User: How can a binder grip a site where flexible, lysine-rich loops lie beside strands carrying greasy side chains? The target is a protein YjdM C-terminal domain-containing protein, and the binder is a 63-residue minibinder.

Target sequence: MTLGAISSKFPPYGKQHTMTCPLCTLDDILEHPTSYECLTCGHDWKKETQQEEDTGPEERVVKDAHGNVLQNGDIVAMVKDLKLKGTSKVLKSGMKSKGIRLVDGDHEIDCKMDGLSIALKAQFVKKVQ

Starting binder: DLLDILKSYPDEDKGIQKFAVYIFKYLLDKGGGDEDKLDPEDKETLDYAMKIANKYEKFTVEE

Predicted complex (target, then binder):
């Protein structure tokens, strides 16, 4: 019964994917525009997204005010004067941080700036090169 | 004085951390947002309070 399906194991030159069915482990896969179907067992499953869009479980892509990608350890500078909440202290435009840490939440950037541990939104900083 | 009070507690004490946040904000306001206008004793107190306050919370900016 399953022996007939094995005969379809001809090496497919030019095939870009080495896909197998997650249920029957055979490689007789029909590609649909948005899904795959196993022609042997009839199992179907959704394709991975063609683009690795921002739908993943981790939101670690953080961009500065100019669209530059930020990474842990980067140095950033204020793009405008912003007052520390609850104080009269102002972080001046161009003031540089120490190496930053990217965190999850509304304020993506943890850094030290002017001796203070500060959480900032990425839109208020620019990467210093 | 305020510095002696701050130093009399462990840095991990949440009460002293809250107090340090208050003292930091108080001294910043006393100097009009310019810590260089504080006398040396107040500036020393501010620096110590800031160190402790950073252990309690991260500061944020007003939008």
């Amino acid at each position: 019964m399953t022996l007939g399906a094995i005969s379809s194991k001809f090496p497919p030159y030019g095939k870009q994917h080495t896909m197998t069915c997650p249920l029957c482990t055979l490689d007789d896969i029909l590609e649909h525009p948005t899904s795959y179907e196993c022609l042997t067992c009839g199992h179907d499953w959704k394709k991975e997204t063609q683009q690795e869009e921002d739908t993943g479980p981790e939101e670690r892509v953080v961009k500065d005010a100019h669209g530059n990608v930020l990474q842990n350890g980067d140095i950033v500078a204020m793009v405008k004067d912003l007052k520390l909440k609850g104080t009269s202290k102002v972080l001046k435009s161009g003031m540089k941080s120490k190496g930053i840490r990217l965190v999850d939440g509304d304020h993506e950037i943890d850094c030290k700036m002017d001796g203070l541990s500060i959480a900032l939104k990425a839109q208020f900083v620019k990467k210093v090169q | 004085d305020l510095l002696d009070i701050l130093k009399s507690y462990p840095d991990e004490d949440k009460g002293i951390q809250k107090f340090a946040v208050y003292i930091f904000k108080y001294l910043l306001d006393k100097g009009g947002g310019d810590e260089d206008k504080l006398d040396p004793e107040d500036k020393e107190t501010l620096d110590y309070a800031m160190k402790i306050a950073n252990k309690y919370e991260k500061f944020t900016v007003e939008e």

Model: It has to satisfy backbone, hydrophobic surface and charge together. In the starting design, the binder's tail forms backbone hydrogen bonds through F59, T60 and E62, rests V61 on a hydrophobic patch, and pairs two glutamates with target lysines. Its second helix meets the target loop around T87, and its third meets target L116 and S117. These structures and all the binding effects, however plausible, are computed rather than measured. Each mutant is compared with the template, the best design so far.

User: What is the predicted binding consequence of G32Q?

Model: None. Glycine and glutamine alike only graze target S88 from this binder loop. Binder E35 loses its proximity to the similarly charged target D114, without evident benefit. The template stays.

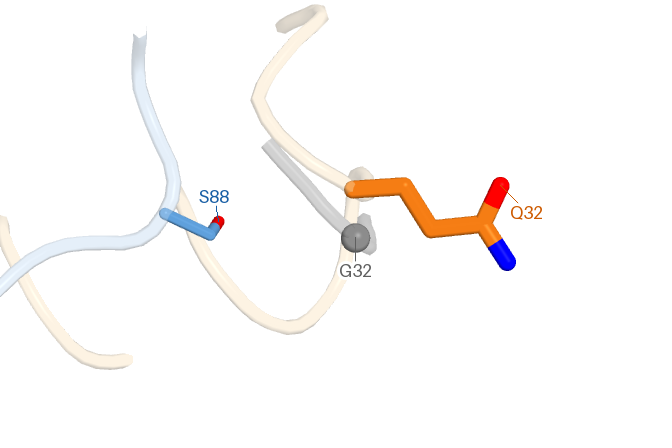
G32Q is shown near target S88, with the old side chain gray, the new one orange and target residues blue. Here and below, any dashes link polar atoms that lie close in one sampled model; a bond that most other predictions lack is treated as absent in the text.

User: Would K25N/E62Y be expected to raise or lower binding?

Model: Lower it sharply, most likely. Binder K25 lies against target T87, while E62 makes a backbone hydrogen bond and a salt bridge with target K83. The mutant has no reliable pose. Losing that charge pair may matter, but the two substitutions cannot be separated here.

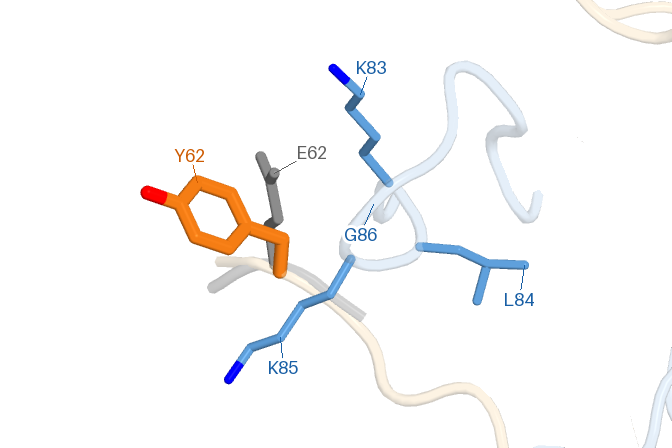
E62Y is shown with target K83, L84, K85 and G86.

User: Would the F24R mutant lose grip on the target?

Model: Yes, its predicted grip loosens. F24, on the second helix, rests against target L116. A charged arginine probably suits that leucine poorly, though its placement is uncertain.

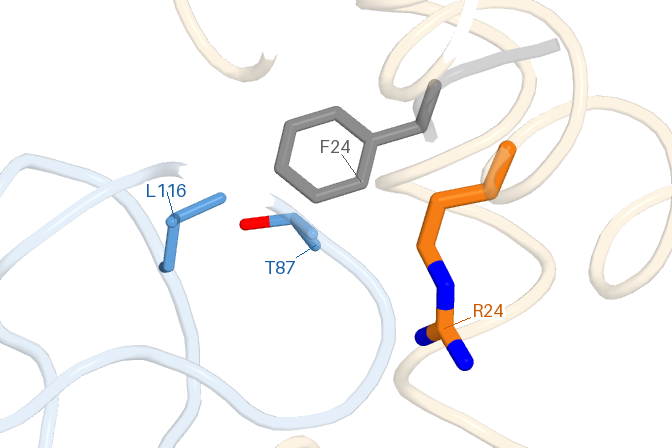
F24R is shown with target T87 and L116.

User: Is the binder improved by N54F/T60W?

Model: It appears not; predicted binding worsens. N54, on the third helix, hydrogen bonds to the backbone of target G115 and S117, and T60 pairs its backbone with target K85. Phenylalanine cannot replace the amide's bonds, and tryptophan may crowd the tail, but no dependable pose supports either explanation.

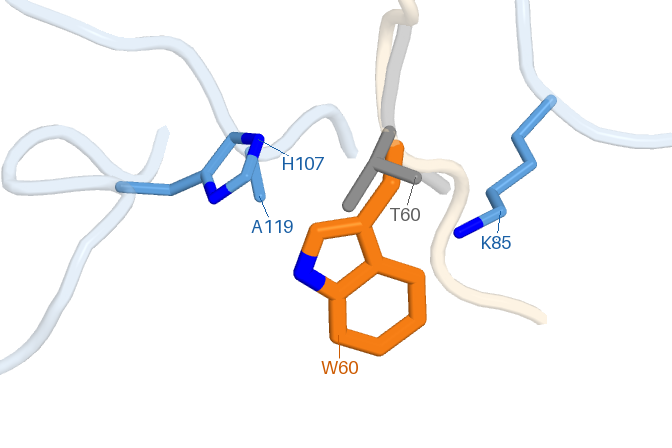
T60W is shown with target K85, H107 and A119.

User: Is it fair to say that F59Y/V61L outperforms the template?

Model: No, it is predicted to underperform. Binder F59 touches target L116 and pairs with the backbone of S117 and A119. Binder V61 nestles among target L82, K83, L120 and F124. An added hydroxyl or a longer branch could upset this fit, but the mutant's arrangement is unresolved.

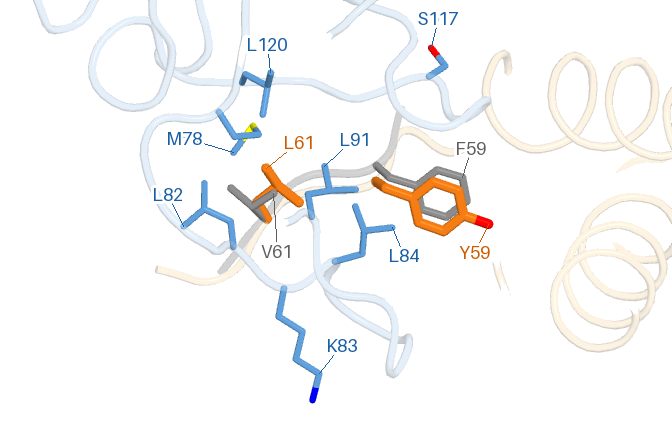
F59Y/V61L is shown with target residues including L82, K83, S117 and L120.

User: What is the expected effect of E63R?

Model: Decline. The binder's terminal glutamate touches target F124 and forms a salt bridge with target K121. Arginine would presumably turn that attraction into repulsion, although the mutant cannot be placed with confidence.

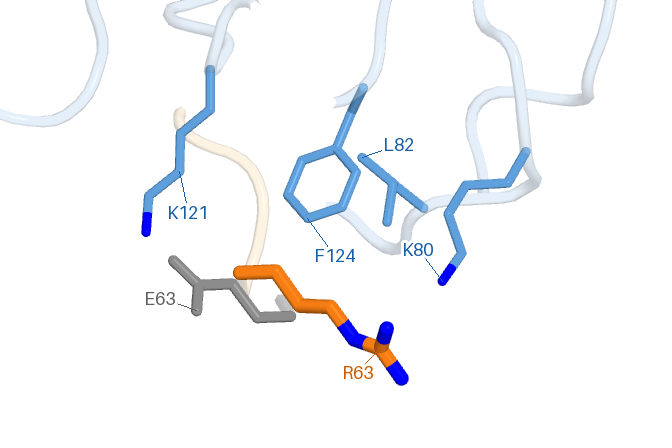
E63R is shown with target K80, L82, K121 and F124.

User: Should N54M/V61T raise or lower predicted binding?

Model: Lower it, most likely. Methionine lacks the amide with which N54 bonds to the target backbone, and threonine brings a hydroxyl to V61's greasy surroundings. Either could be costly, and no clear pose emerges.

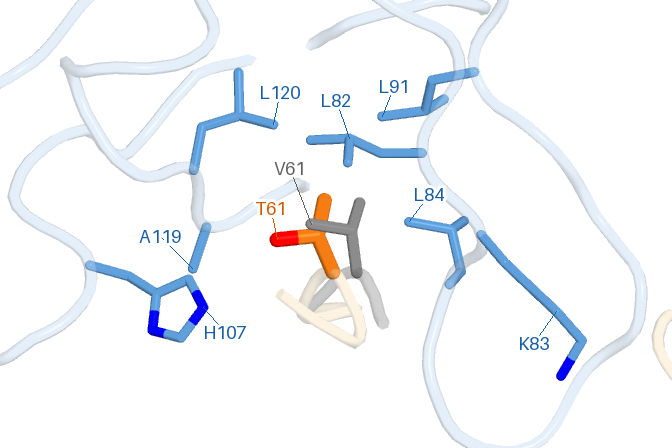
V61T is shown with target residues including L82, K83 and L120.

User: Would F24Y loosen the binder's grip?

Model: No, its modelled grip stays about the same. The ring trades target L116 for T87, and binder N54 loses its bond to target G115. Tyrosine seems tolerated, but it is not carried forward.

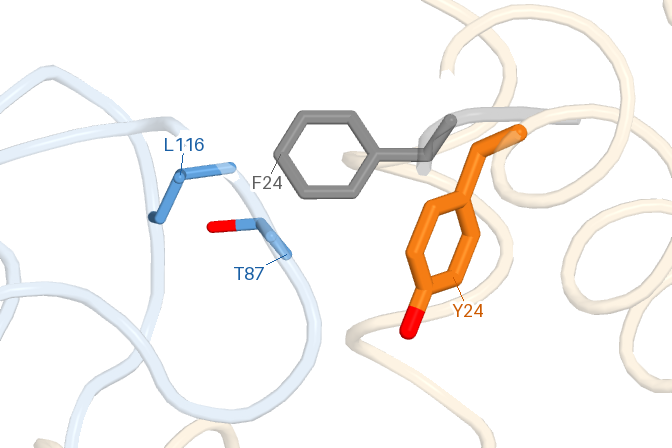
F24Y is shown with target T87 and L116.

User: Does K58L improve the binder?

Model: It appears not; predicted binding hardly changes. At the start of the tail, K58 contacts target D110, S117, I118 and A119, close to the positive R101. Leucine removes that like-charge pairing but also loses D110, so the effects may cancel. The template stays.

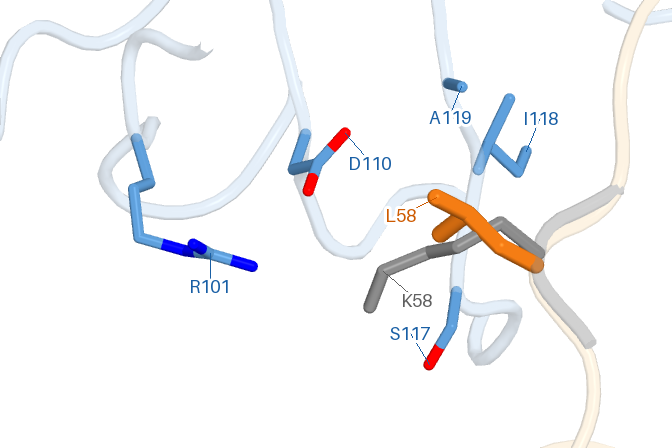
K58L is shown with target R101, D110, S117, I118 and A119.

User: Does K25M outperform the template?

Model: No, it is expected to bind less well. Lysine leans on target T87, and the methionine mutant has no trustworthy pose. Methionine keeps a long chain while dropping the charge, but that contact alone does not explain the loss.

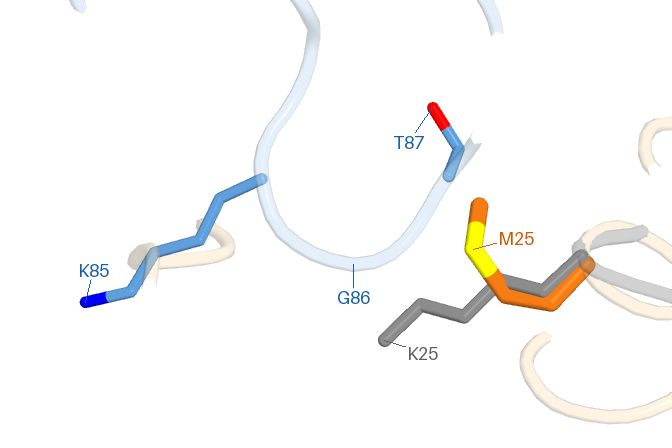
K25M is laid onto the earlier design's pose beside target K85, G86 and T87.

User: What verdict describes the predicted effect of F24G/E62I?

Model: Decline. Glycine removes the ring lying on target L116 and may weaken the helix, while isoleucine cannot form a salt bridge with target K83. The pose is uncertain, and neither substitution can be singled out.

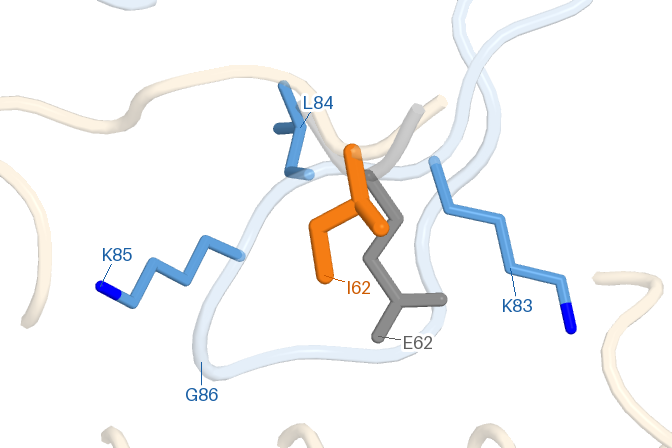
E62I is shown with target K83, L84, K85 and G86.

User: Would K25Y be expected to strengthen or weaken binding?

Model: Weaken it, most likely. A ring replaces the lysine beside target T87, and no settled pose results. Since methionine also fares worse, the charge may help, though the contacts do not show how.

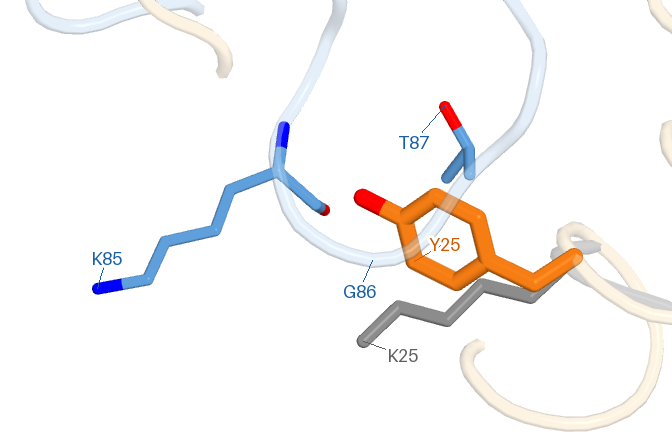
K25Y is laid onto the earlier design's pose beside target K85, G86 and T87.

User: Would L28F/L46F lose grip on the target?

Model: No, its predicted grip tightens greatly, and it becomes the template. On the second helix, L28 touches target T87 and K89 and bonds through its backbone to S88; F28 instead lies against G86 and T87. On the third helix, L46 has no steady target contact, whereas F46 brushes G86 and T87.

Nearby, binder F24 shifts from target L116 to G86, binder E35 leaves target D114 and hydrogen bonds to T87, and binder N54 loses its bond to target G115. The rings may seat the loop better, since its glycine leaves the backbone accessible, but the credit belongs to the pair.

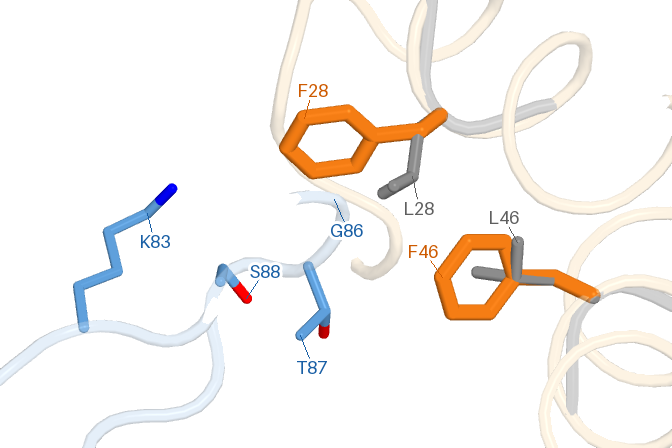
L28F/L46F is shown with target K83, G86, T87 and S88, with the old binder laid onto the new pose.

User: Is this template improved by K58P?

Model: It appears so; predicted binding improves, and P58 joins the template. Proline keeps contact with target S117, I118 and A119, while giving up lysine's D110 contact, S117 hydrogen bond and proximity to R101. Leucine also removes the charge, without gain in the earlier template, so proline may help by stiffening the tail.

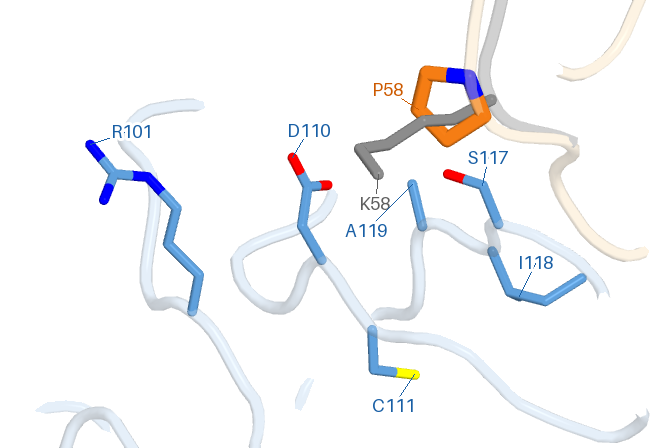
K58P is shown with target residues including R101, S117, I118 and A119.

User: Is it accurate to say that F28L/N54S outperforms the template?

Model: No, it is predicted to fall far short. L28 only skims target G86 and T87, and binder F24, E35 and F46 lose packing against that loop. S54 keeps the hydrogen bond to target S117's backbone. This points toward the missing ring, although serine may contribute.

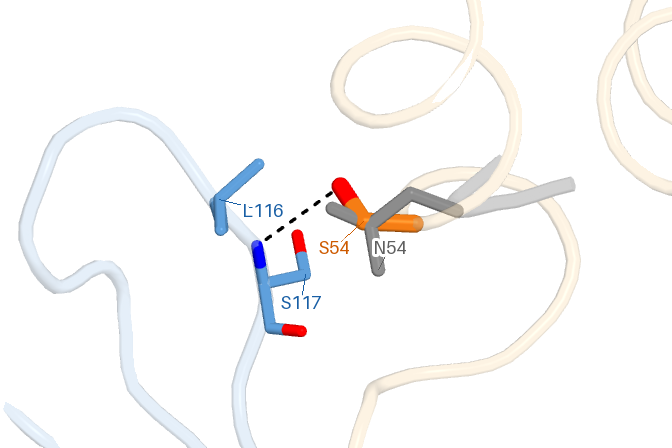
N54S is shown with target L116 and S117.

User: What does E63L do to predicted binding?

Model: Decline. Leucine still touches target F124 but loses the packing and salt bridge with K121. Together with E63R, this suggests that the negative charge matters.

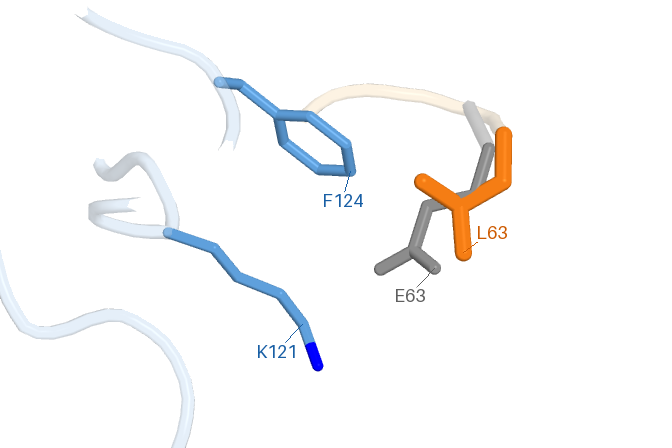
E63L is shown with target K121 and F124.

User: Would F24Q be expected to raise or lower binding?

Model: Raise it, most likely, so Q24 enters the template. Where phenylalanine rests against target G86, glutamine hydrogen bonds to its backbone, and binder F59 regains contact with target L116. With position 24 now facing the loop, a neutral amide seems a better partner. The earlier substitutions here start from a template in which it faces L116.

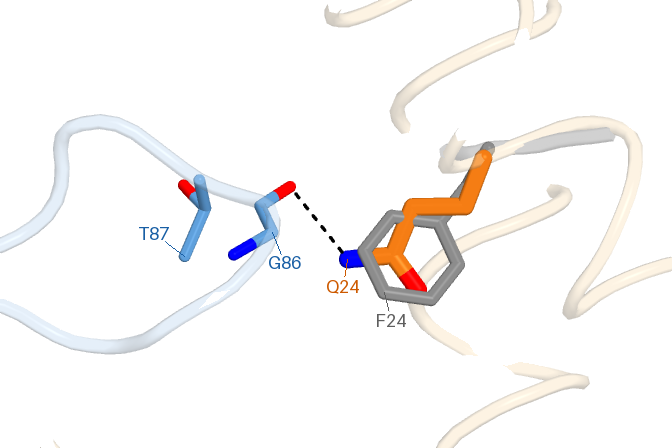
F24Q is shown with target G86 and T87.

User: Would E62Y alone cost the binder its grip?

Model: Its predicted grip loosens greatly. Tyrosine lies against target K83 and L84, but the salt bridge and backbone bond with K83 disappear, as does the K85 contact. Aromatic packing apparently cannot replace them, so E62 stays.

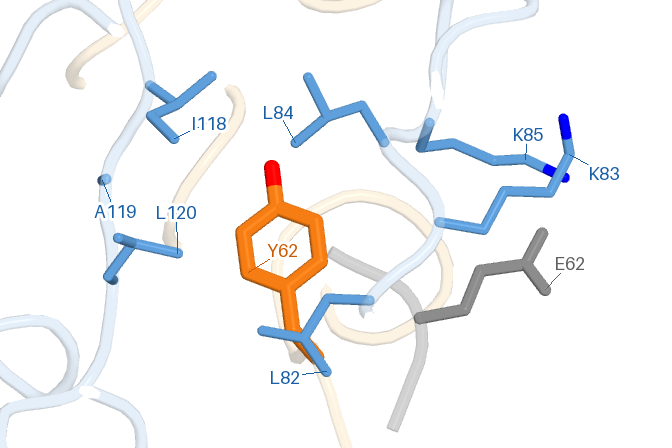
E62Y is shown with target residues including L82, K83, L84 and K85.

User: Which design is best overall?

Model: The one carrying F24Q/L28F/L46F/K58P, which is predicted to bind far better than the start, with a confidently modelled interface.

Its sequence: DLLDILKSYPDEDKGIQKFAVYIQKYLFDKGGGDEDKLDPEDKETFDYAMKIANKYEPFTVEE

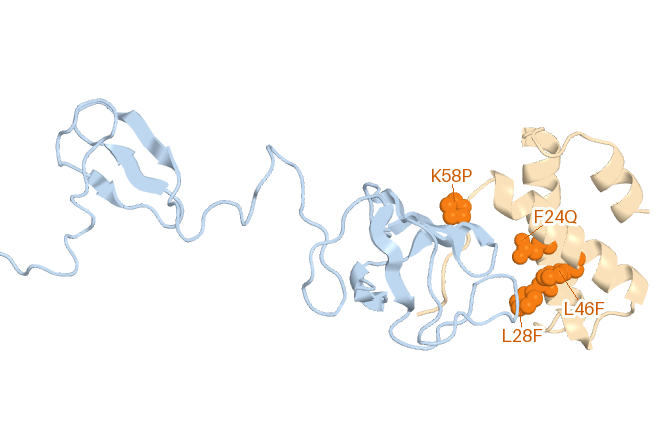
The whole final complex shows the target in pale blue and the binder in pale orange, with side chains that differ from the start as orange spheres.

User: What does this target want from a binder?

Model: The predictions favor a tail that pairs with the target backbone through F59, T60 and E62, preceded by proline at 58. They favor compact, hydrophobic V61 against target L82, L120 and F124, and glutamates at 62 and 63 for target K83 and K121.

Around the target's G86 to S88 loop, they favor binder F28 and F46 together, with Q24 and E35 supplying hydrogen bonds. Binder N54 adds a bond to target S117's backbone.

They disfavor removing either tail glutamate's charge, replacing K25, or placing arginine at 24. Hydrophobic residues at 54, tyrosine at 59, tryptophan at 60 and larger or polar residues at 61 also look risky, though that evidence comes only from paired substitutions.